# Nanobody variants against a Lactobacillus PadR family regulator

The target was a PadR family transcriptional regulator from Lactobacillus.

Target sequence: MAIQIQTRLLEGTVLAFINQEDLYGYALTQQVQAVFNISESTIYPVLRRLKKEKYLVTYDEPFQGRNRRYYKITKAGKVELQIINAEWNEFKTKVDQVYRKKVNY

Starting nanobody, numbered sequentially along the chain: ELQLVESGGGLVQAGGSLTVSCAASGFTISSYTMGWSRQAPGKERELVAYILTSGTTIYEDTVKGRFTISRDNAKNTLYLQMNSLKPEDTAMYYCARRYTPYTSSDYWGQGTQVTVSG

Predicted structure:
């Protein structure tokens, strides 16, 4: 696909998934990759930034002799998700308006 | 030169009202998501209210219905009208310009103190 997801929207995608439930790193990566053709190397910097900005927190749970790291959305993360969603809708509306006026069949 | 200058803070009685303002220079506020955050002593800074370029407003749940964010694009000034103030609203209030993909971080003002006495 020639159109690639912008980093801001990938931040929103991660926040949207963990807003539904806390997810460990592999599960979260798999859910994102089911929707967008992107690499783990693109996803992990987004997770680091969201944690640094306190939009998510992490905790560890034991699983089969090792720890799984879970990602949990914060109160600030929920507000940030609302902002990203509103920004996307505004951007989409602008693009749609241009295409409706200029792409004529 | 890029600046955000907050003003209008002060001491107010519980149940009272106060308006804080943020004069911006060096950029056009209508081109950015703008907003207010606050920080009380010993607590983390929290998002309070934001206004998008479209004019869409977003509020943190505890202030929704009491606080109103607005902007005057002609004066390049952001406002926060605070009604039904509670002691819990006591904080330093910061004006913010949200980061974009082309900037590395949010840009913050110096803040204005709001103190609500019971």
């Amino acid at each position: 696909m020639a159109i690639q997801i912008q980093t801001r929207l990938l931040e929103g995608t991660v926040l949207a998934f963990i807003n539904q439930e806390d997810l460990y790193g592999y599960a979260l990566t798999q859910q994102v990759q089911a929707v967008f053709n992107i690499s783990e190397s693109t996803i992990y910097p987004v997770l680091r930034r969201l944690k640094k900005e306190k939009y998510l927190v992490t905790y560890d749970e034991p699983f089969q002799g090792r720890n799984r790291r879970y990602y949990k959305i914060t109160k600030a993360g929920k507000v940030e998700l609302q902002i990203i969603n509103a920004e996307w809708n505004e951007f989409k509306t602008k693009v749609d308006q241009v295409y409706r006026k200029k792409v004529n069949y | 030169e890029l600046q955000l200058v907050e003003s209008g803070g002060g001491l107010v009685q519980a149940g009272g009202s106060l308006t804080v303002s943020c004069a911006a220079s060096g950029f056009t506020i209508s081109s950015y998501t703008m907003g207010w955050s606050r920080q009380a002593p010993g607590k983390e800074r929290e998002l309070v209210a934001y206004i998008l370029t479209s004019g869409t407003t977003i509020y943190e749940d505890t202030v929704k219905g009491r606080f109103t964010i607005s902007r005057d694009n002609a004066k390049n000034t952001l406002y926060l009208q605070m009604n039904s103030l509670k002691p819990e609203d006591t904080a330093m209030y910061y004006c913010a310009r949200r980061y974009t993909p082309y900037t590395s971080s949010d840009y913050w003002g110096q803040g204005t103190q709001v103190t609500v006495s019971g």

All structures and outcomes here came from computation rather than laboratory measurement.

## CDR2 and CDR1 along the target helix

As a result of swapping I to V at position 58 of the binder, predicted affinity increased. Both versions of this CDR2 residue rested against target Q82 and I83. Valine keeps the branched, nonpolar shape with one carbon fewer and may have fitted more easily, although the unchanged contacts did not explain the gain. V58 entered the parent sequence.

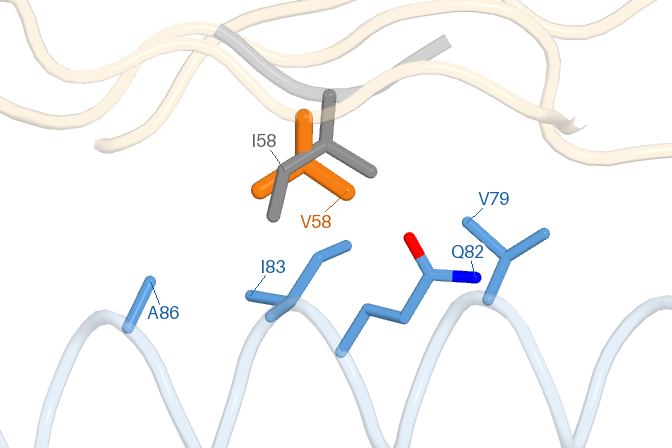
I to V at position 58 beside target Q82 and I83, with the old side chain in gray, the new one in orange and target residues in blue. Here and below, any dashes link polar atoms that lie close in one sampled model; the text follows the consensus of the predictions, so the two can differ.

Swapping T to K at position 33, in CDR1, gave a predicted loss. Threonine had only grazed target E87, whereas lysine formed a salt bridge with it but also brought a positive charge near target R8. Binder Y99 lost its contact with target R49. Repulsion may have outweighed the new bridge, and T33 stayed.

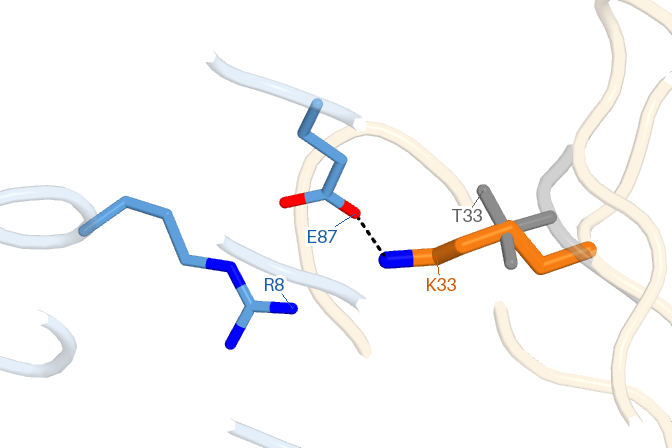
T to K at position 33, with target R8 and E87.

## Position 98 in CDR3 and position 58 in CDR2

With R to N at position 98, modelled binding appeared far weaker than for the parent sequence. Despite lying near target R8, the arginine had made a salt bridge with target E80 and a hydrogen bond to target Y55. The variant could not be placed reliably on the target and was dropped. A short, neutral amide probably could not replace that long, charged side chain.

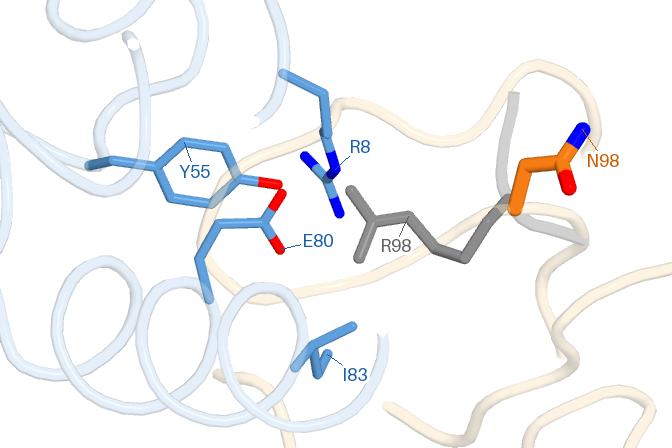
R to N at position 98, overlaid on the parent's pose, with target R8, Y55, E80 and I83.

After V to R at position 58, predicted affinity fell sharply. Valine had nestled against target Q82 and I83, but the arginine variant had no dependable binding orientation. A large, charged group was plausibly a poor match for this partly nonpolar site, and V58 was kept.

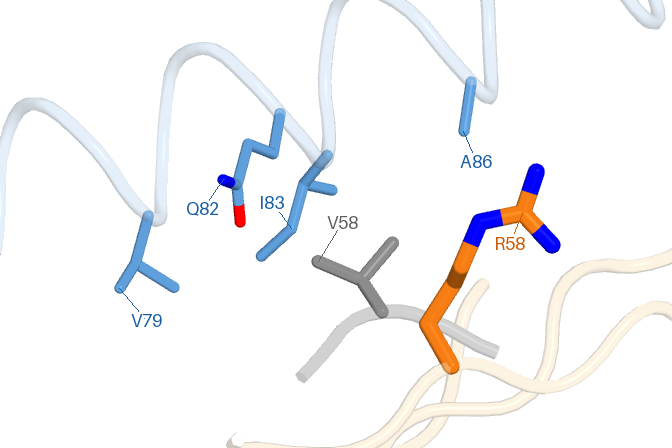
V to R at position 58, with target V79, Q82, I83 and A86.

For R to H at position 98, the computed verdict was a loss. Histidine hydrogen-bonded to target E80 and touched target I83, but the salt bridge and the bond to target Y55 disappeared. Binder E60 and Y99 also lost packing against target K75 and R49, respectively. A mostly neutral ring seemed only a partial substitute for the charge pair, so R98 remained.

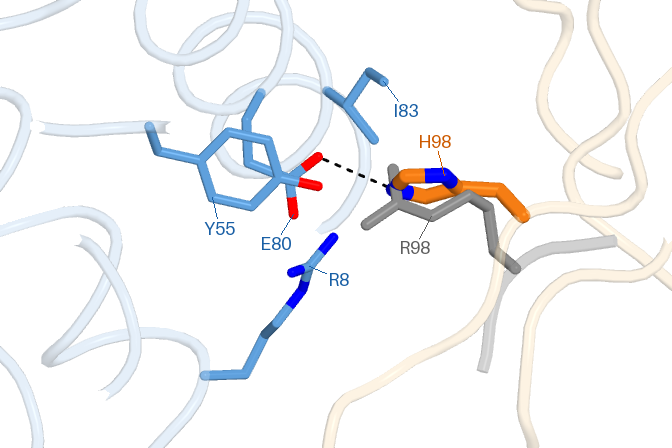
R to H at position 98, with target R8, Y55, E80 and I83.

## CDR2 and the neighboring loops

With S to G at position 54, predicted binding was far stronger than for the parent sequence. Serine had touched and hydrogen-bonded to target E90. Glycine bonded to E90 through its backbone, and binder T56 gained a backbone hydrogen bond to the same residue. Glycine's flexibility may have let CDR2 turn its main chain toward the carboxylate. G54 was carried forward.

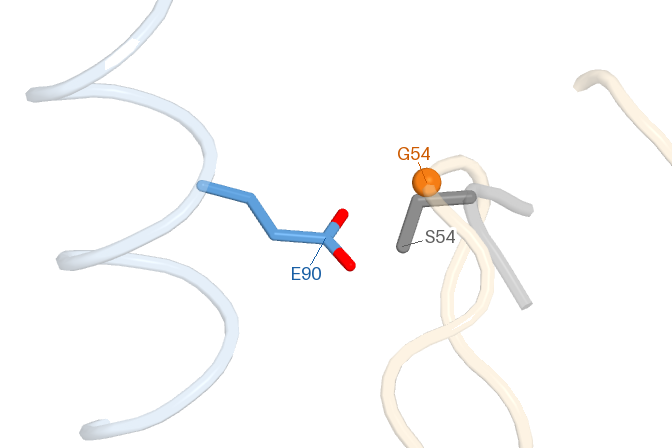
S to G at position 54, with target E90.

As a result of Y to M at position 50, computed affinity decreased. Both side chains lay against target I83, and binder T56 gained contact with target A86. However, binder Y99 lost its contacts with target E11 and R49, and binder E44 lost packing against target K54. The rigid ring may have steadied the interface better than a flexible chain, and Y50 was retained.

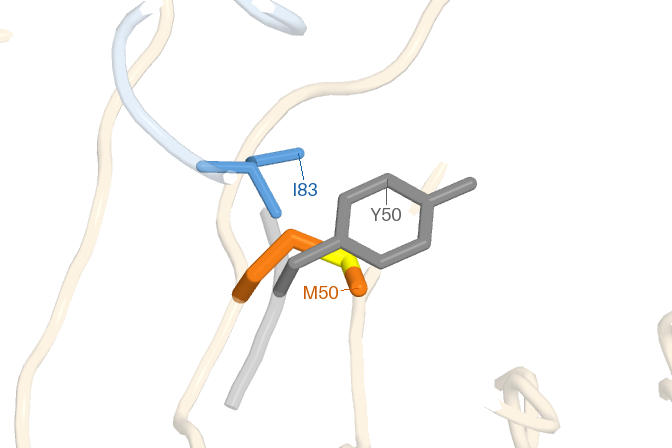
Y to M at position 50, with target I83.

Pairing L to N at position 52 with Y to W at position 99 brought a large predicted loss. Binder L52 had covered target A86, E87 and E90, while binder Y99 had hydrogen-bonded to target R8 and E11 and leaned on R8 and R49. No trustworthy complex emerged for the variant. Lost nonpolar packing, a bulkier ring lacking the hydroxyl, or both could have been responsible, and neither swap was kept.

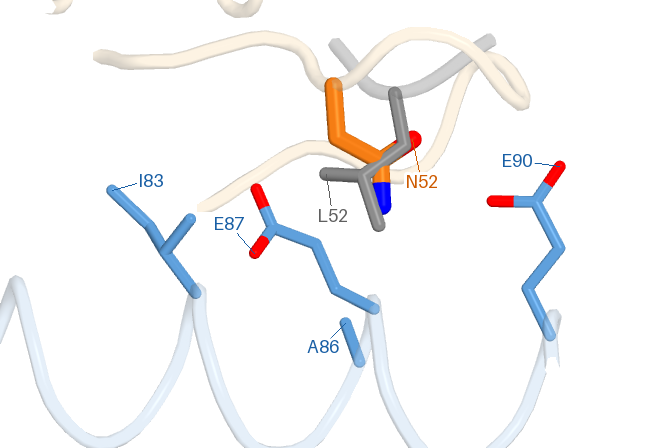
L to N at position 52, with target I83, A86, E87 and E90.

With T to D at position 33, modelled binding seemed level with the parent sequence. In this parent, threonine hydrogen-bonded to target E87, whereas aspartate set a like charge beside it. Binder T56 gained contact with target A86, while binder E44 and Y99 lost some of their contacts. These mostly unfavorable changes did not explain the neutral outcome, and the parent sequence was unchanged.

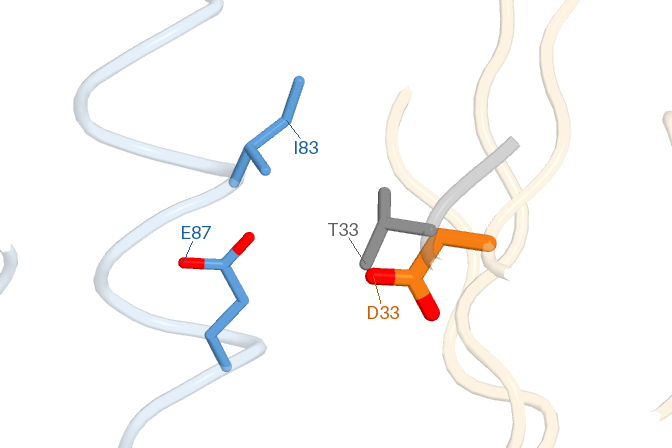
T to D at position 33, with target I83 and E87.

## Position 58 and the CDR3 loop

When V to L at position 58 was combined with P to N at position 101, predicted affinity dropped steeply. Leucine contacted target I83 and A86 instead of Q82 and I83, and asparagine hydrogen-bonded to target Q6, which proline had scarcely reached. In the framework, binder E44 lost its salt bridge to target K54, and binder E60 left target V79. Leucine's different branching may have displaced the binder, but the two effects could not be separated. Both swaps were discarded.

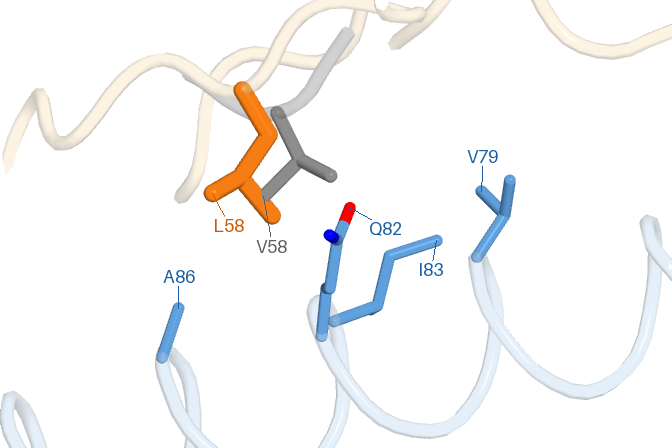
V to L at position 58, with target V79, Q82, I83 and A86.

For V to T at position 58, the computed verdict was a large loss. Threonine kept contact with target Q82 but not I83, and the links from binder E44 to target K54 and from binder Y99 to target E11 broke. Threonine resembles valine with a hydroxyl replacing one methyl, which suggested that the site needed nonpolar character as well as shape. V58 stayed.

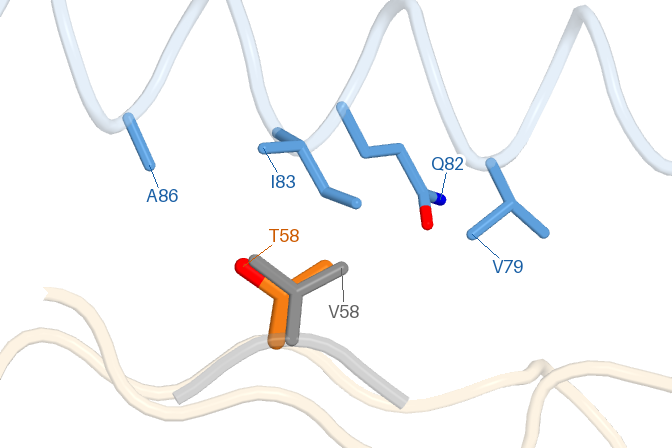
V to T at position 58, with target V79, Q82, I83 and A86.

With T to G at position 100 and T to S at position 103, predicted binding was stronger than for the parent sequence. Neither threonine had made a lasting target contact, nor did G100, but S103 hydrogen-bonded to target Y55 through both backbone and side chain. Binder Y59 and P101 gained backbone hydrogen bonds to target Q82 and R8, respectively, and binder T56 reached target A86. The framework salt bridges to target K54 and K75 were lost. Smaller residues may have let CDR3 settle closer, though neither swap could be credited alone. Both entered the parent sequence.

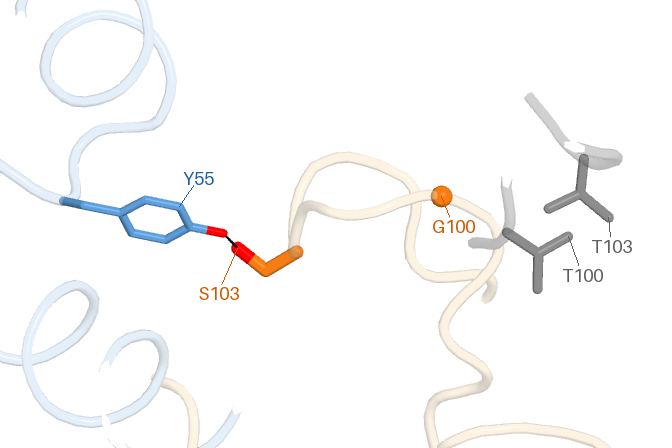
T to S at position 103 and T to G at position 100, with target Y55 and the previous binder overlaid on the new pose.

Following V to S at position 58, computed affinity decreased greatly. Serine held neither of valine's contacts with target Q82 and I83, and the binder shifted. New contacts formed with target E87, R8 and R49, but binder L47, T56 and Y59 lost theirs with target A76, A86 and Q82, respectively. A small, polar residue apparently could not anchor this part of CDR2, and the swap was rejected.

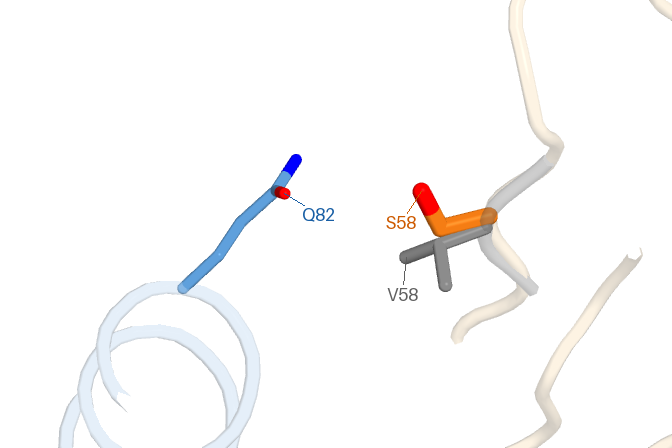
V to S at position 58, with target Q82 and the previous binder overlaid on the new pose.

Combining V to L at position 58 with S to T at position 103 produced a large predicted loss. Leucine touched target A86 as well as Q82 and I83, while binder L47, T56 and Y59 again lost contacts along the helix. T103 kept the backbone bond to target Y55 but exchanged the side-chain bond for packing, and binder P101 gained a backbone bond to Y55. Both leucine variants fared poorly, consistent with crowding at position 58, but neither isolated that swap. The parent sequence stood.

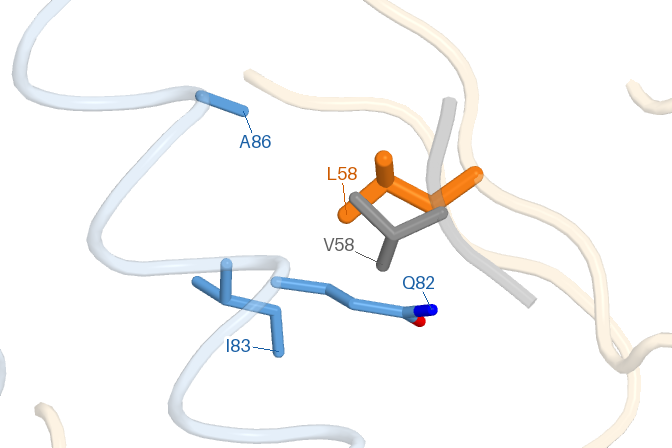
V to L at position 58, with target Q82, I83 and A86.

With R to Y at position 98 and P to W at position 101, modelled binding seemed far weaker than for the parent sequence. Binder R98 had supplied the salt bridge to target E80, and binder P101 a backbone hydrogen bond to target R8. The variant's placement was too uncertain to interpret, and it was set aside. Losing the charge fitted the earlier results at position 98, although tryptophan's bulk may also have contributed.

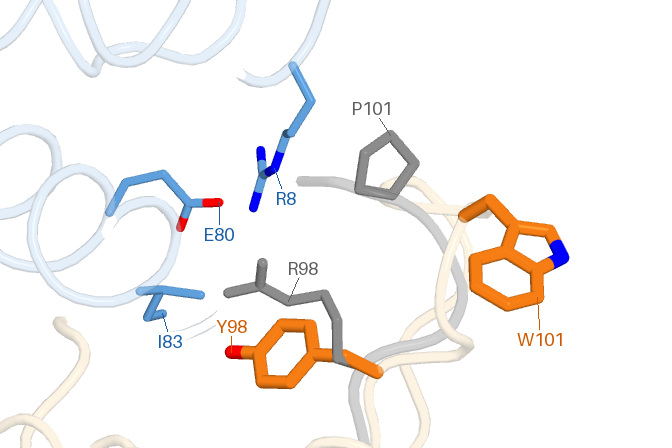
P to W at position 101 and R to Y at position 98, overlaid on the parent's pose, with target R8, E80 and I83.

As a result of S to F at position 104, predicted affinity fell sharply. Serine had hydrogen-bonded to target E53, which phenylalanine merely brushed. The backbone bonds from binder P101 to target R8 and from binder S103 to target Y55 also vanished, as did the contact of binder L47 with target A76. The large nonpolar ring probably disturbed CDR3 on this polar patch, and S104 was kept.

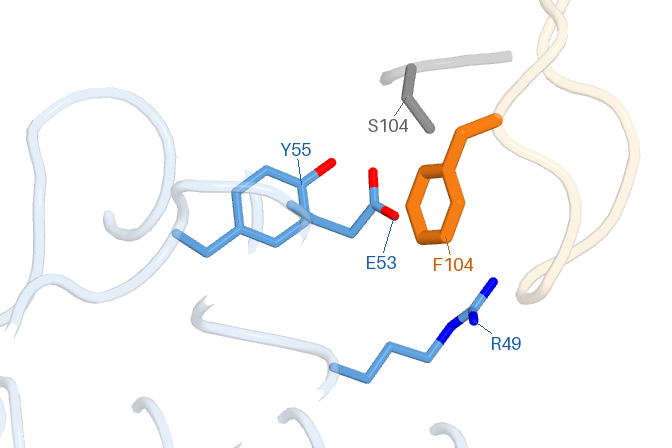
S to F at position 104, with target R49, E53 and Y55.

## Position 33 in CDR1

For T to M at position 33, the computed verdict was neutral. Threonine had no persistent target contact in this parent, whereas methionine reached target I83, and binder E46 regained its salt bridge to target K75. The added contacts brought no clear predicted benefit, and T33 remained.

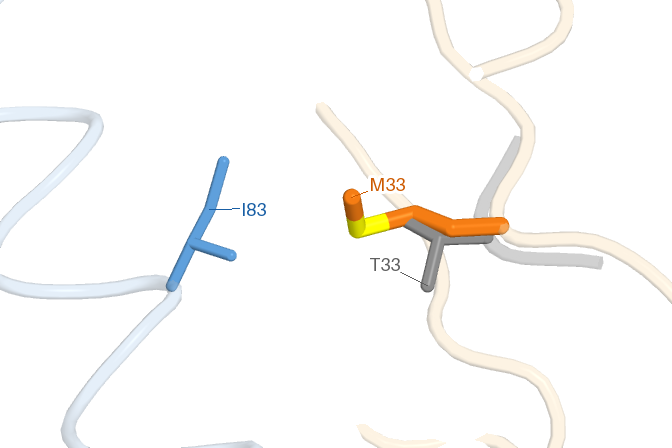
T to M at position 33, with target I83.

## The whole interface

The best design carried I to V at position 58, S to G at position 54, T to G at position 100 and T to S at position 103. Its predicted binding was far better than that of the starting nanobody, and its interface was modelled with confidence.

Final sequence: ELQLVESGGGLVQAGGSLTVSCAASGFTISSYTMGWSRQAPGKERELVAYILTGGTTVYEDTVKGRFTISRDNAKNTLYLQMNSLKPEDTAMYYCARRYGPYSSSDYWGQGTQVTVSG

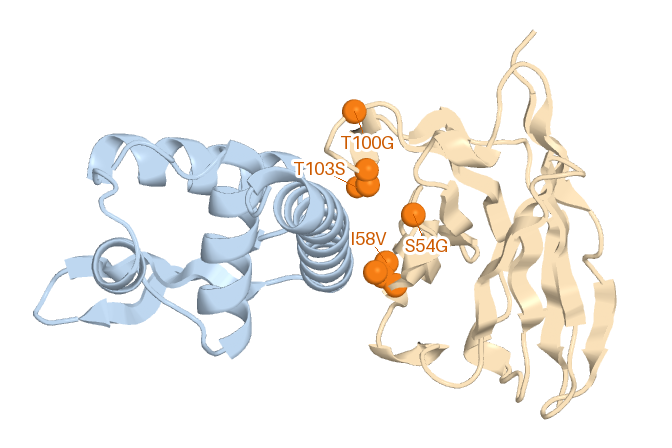
The final complex, with the target in pale blue, the binder in pale orange and side chains that differ from the start as orange spheres.

Along the target helix from A76 to E90, the predictions favored a largely nonpolar binder surface formed by L47, Y50, L52 and V58. Position 58 called for a compact hydrophobic side chain, with valine ahead of isoleucine, and position 50 did better with tyrosine than with methionine. Glycine was preferred at position 54, where it and binder T56 offered backbone hydrogen bonds to target E90.

In CDR3, the predictions favored arginine at position 98, paired with target E80, and small residues at positions 100 and 103 taken together. Binder S103 and S104 hydrogen-bonded to target Y55 and E53, respectively. Binder Y102, which was never varied, lay across target E11, R49, E53 and Y55.

The predictions argued against polar or charged residues at binder position 58, and probably against leucine there. They also disfavored replacing R98, placing a bulky ring at position 104 and putting lysine at position 33, near target R8. Position 33 tolerated aspartate and methionine, and the best design did without the framework salt bridges to target K54 and K75.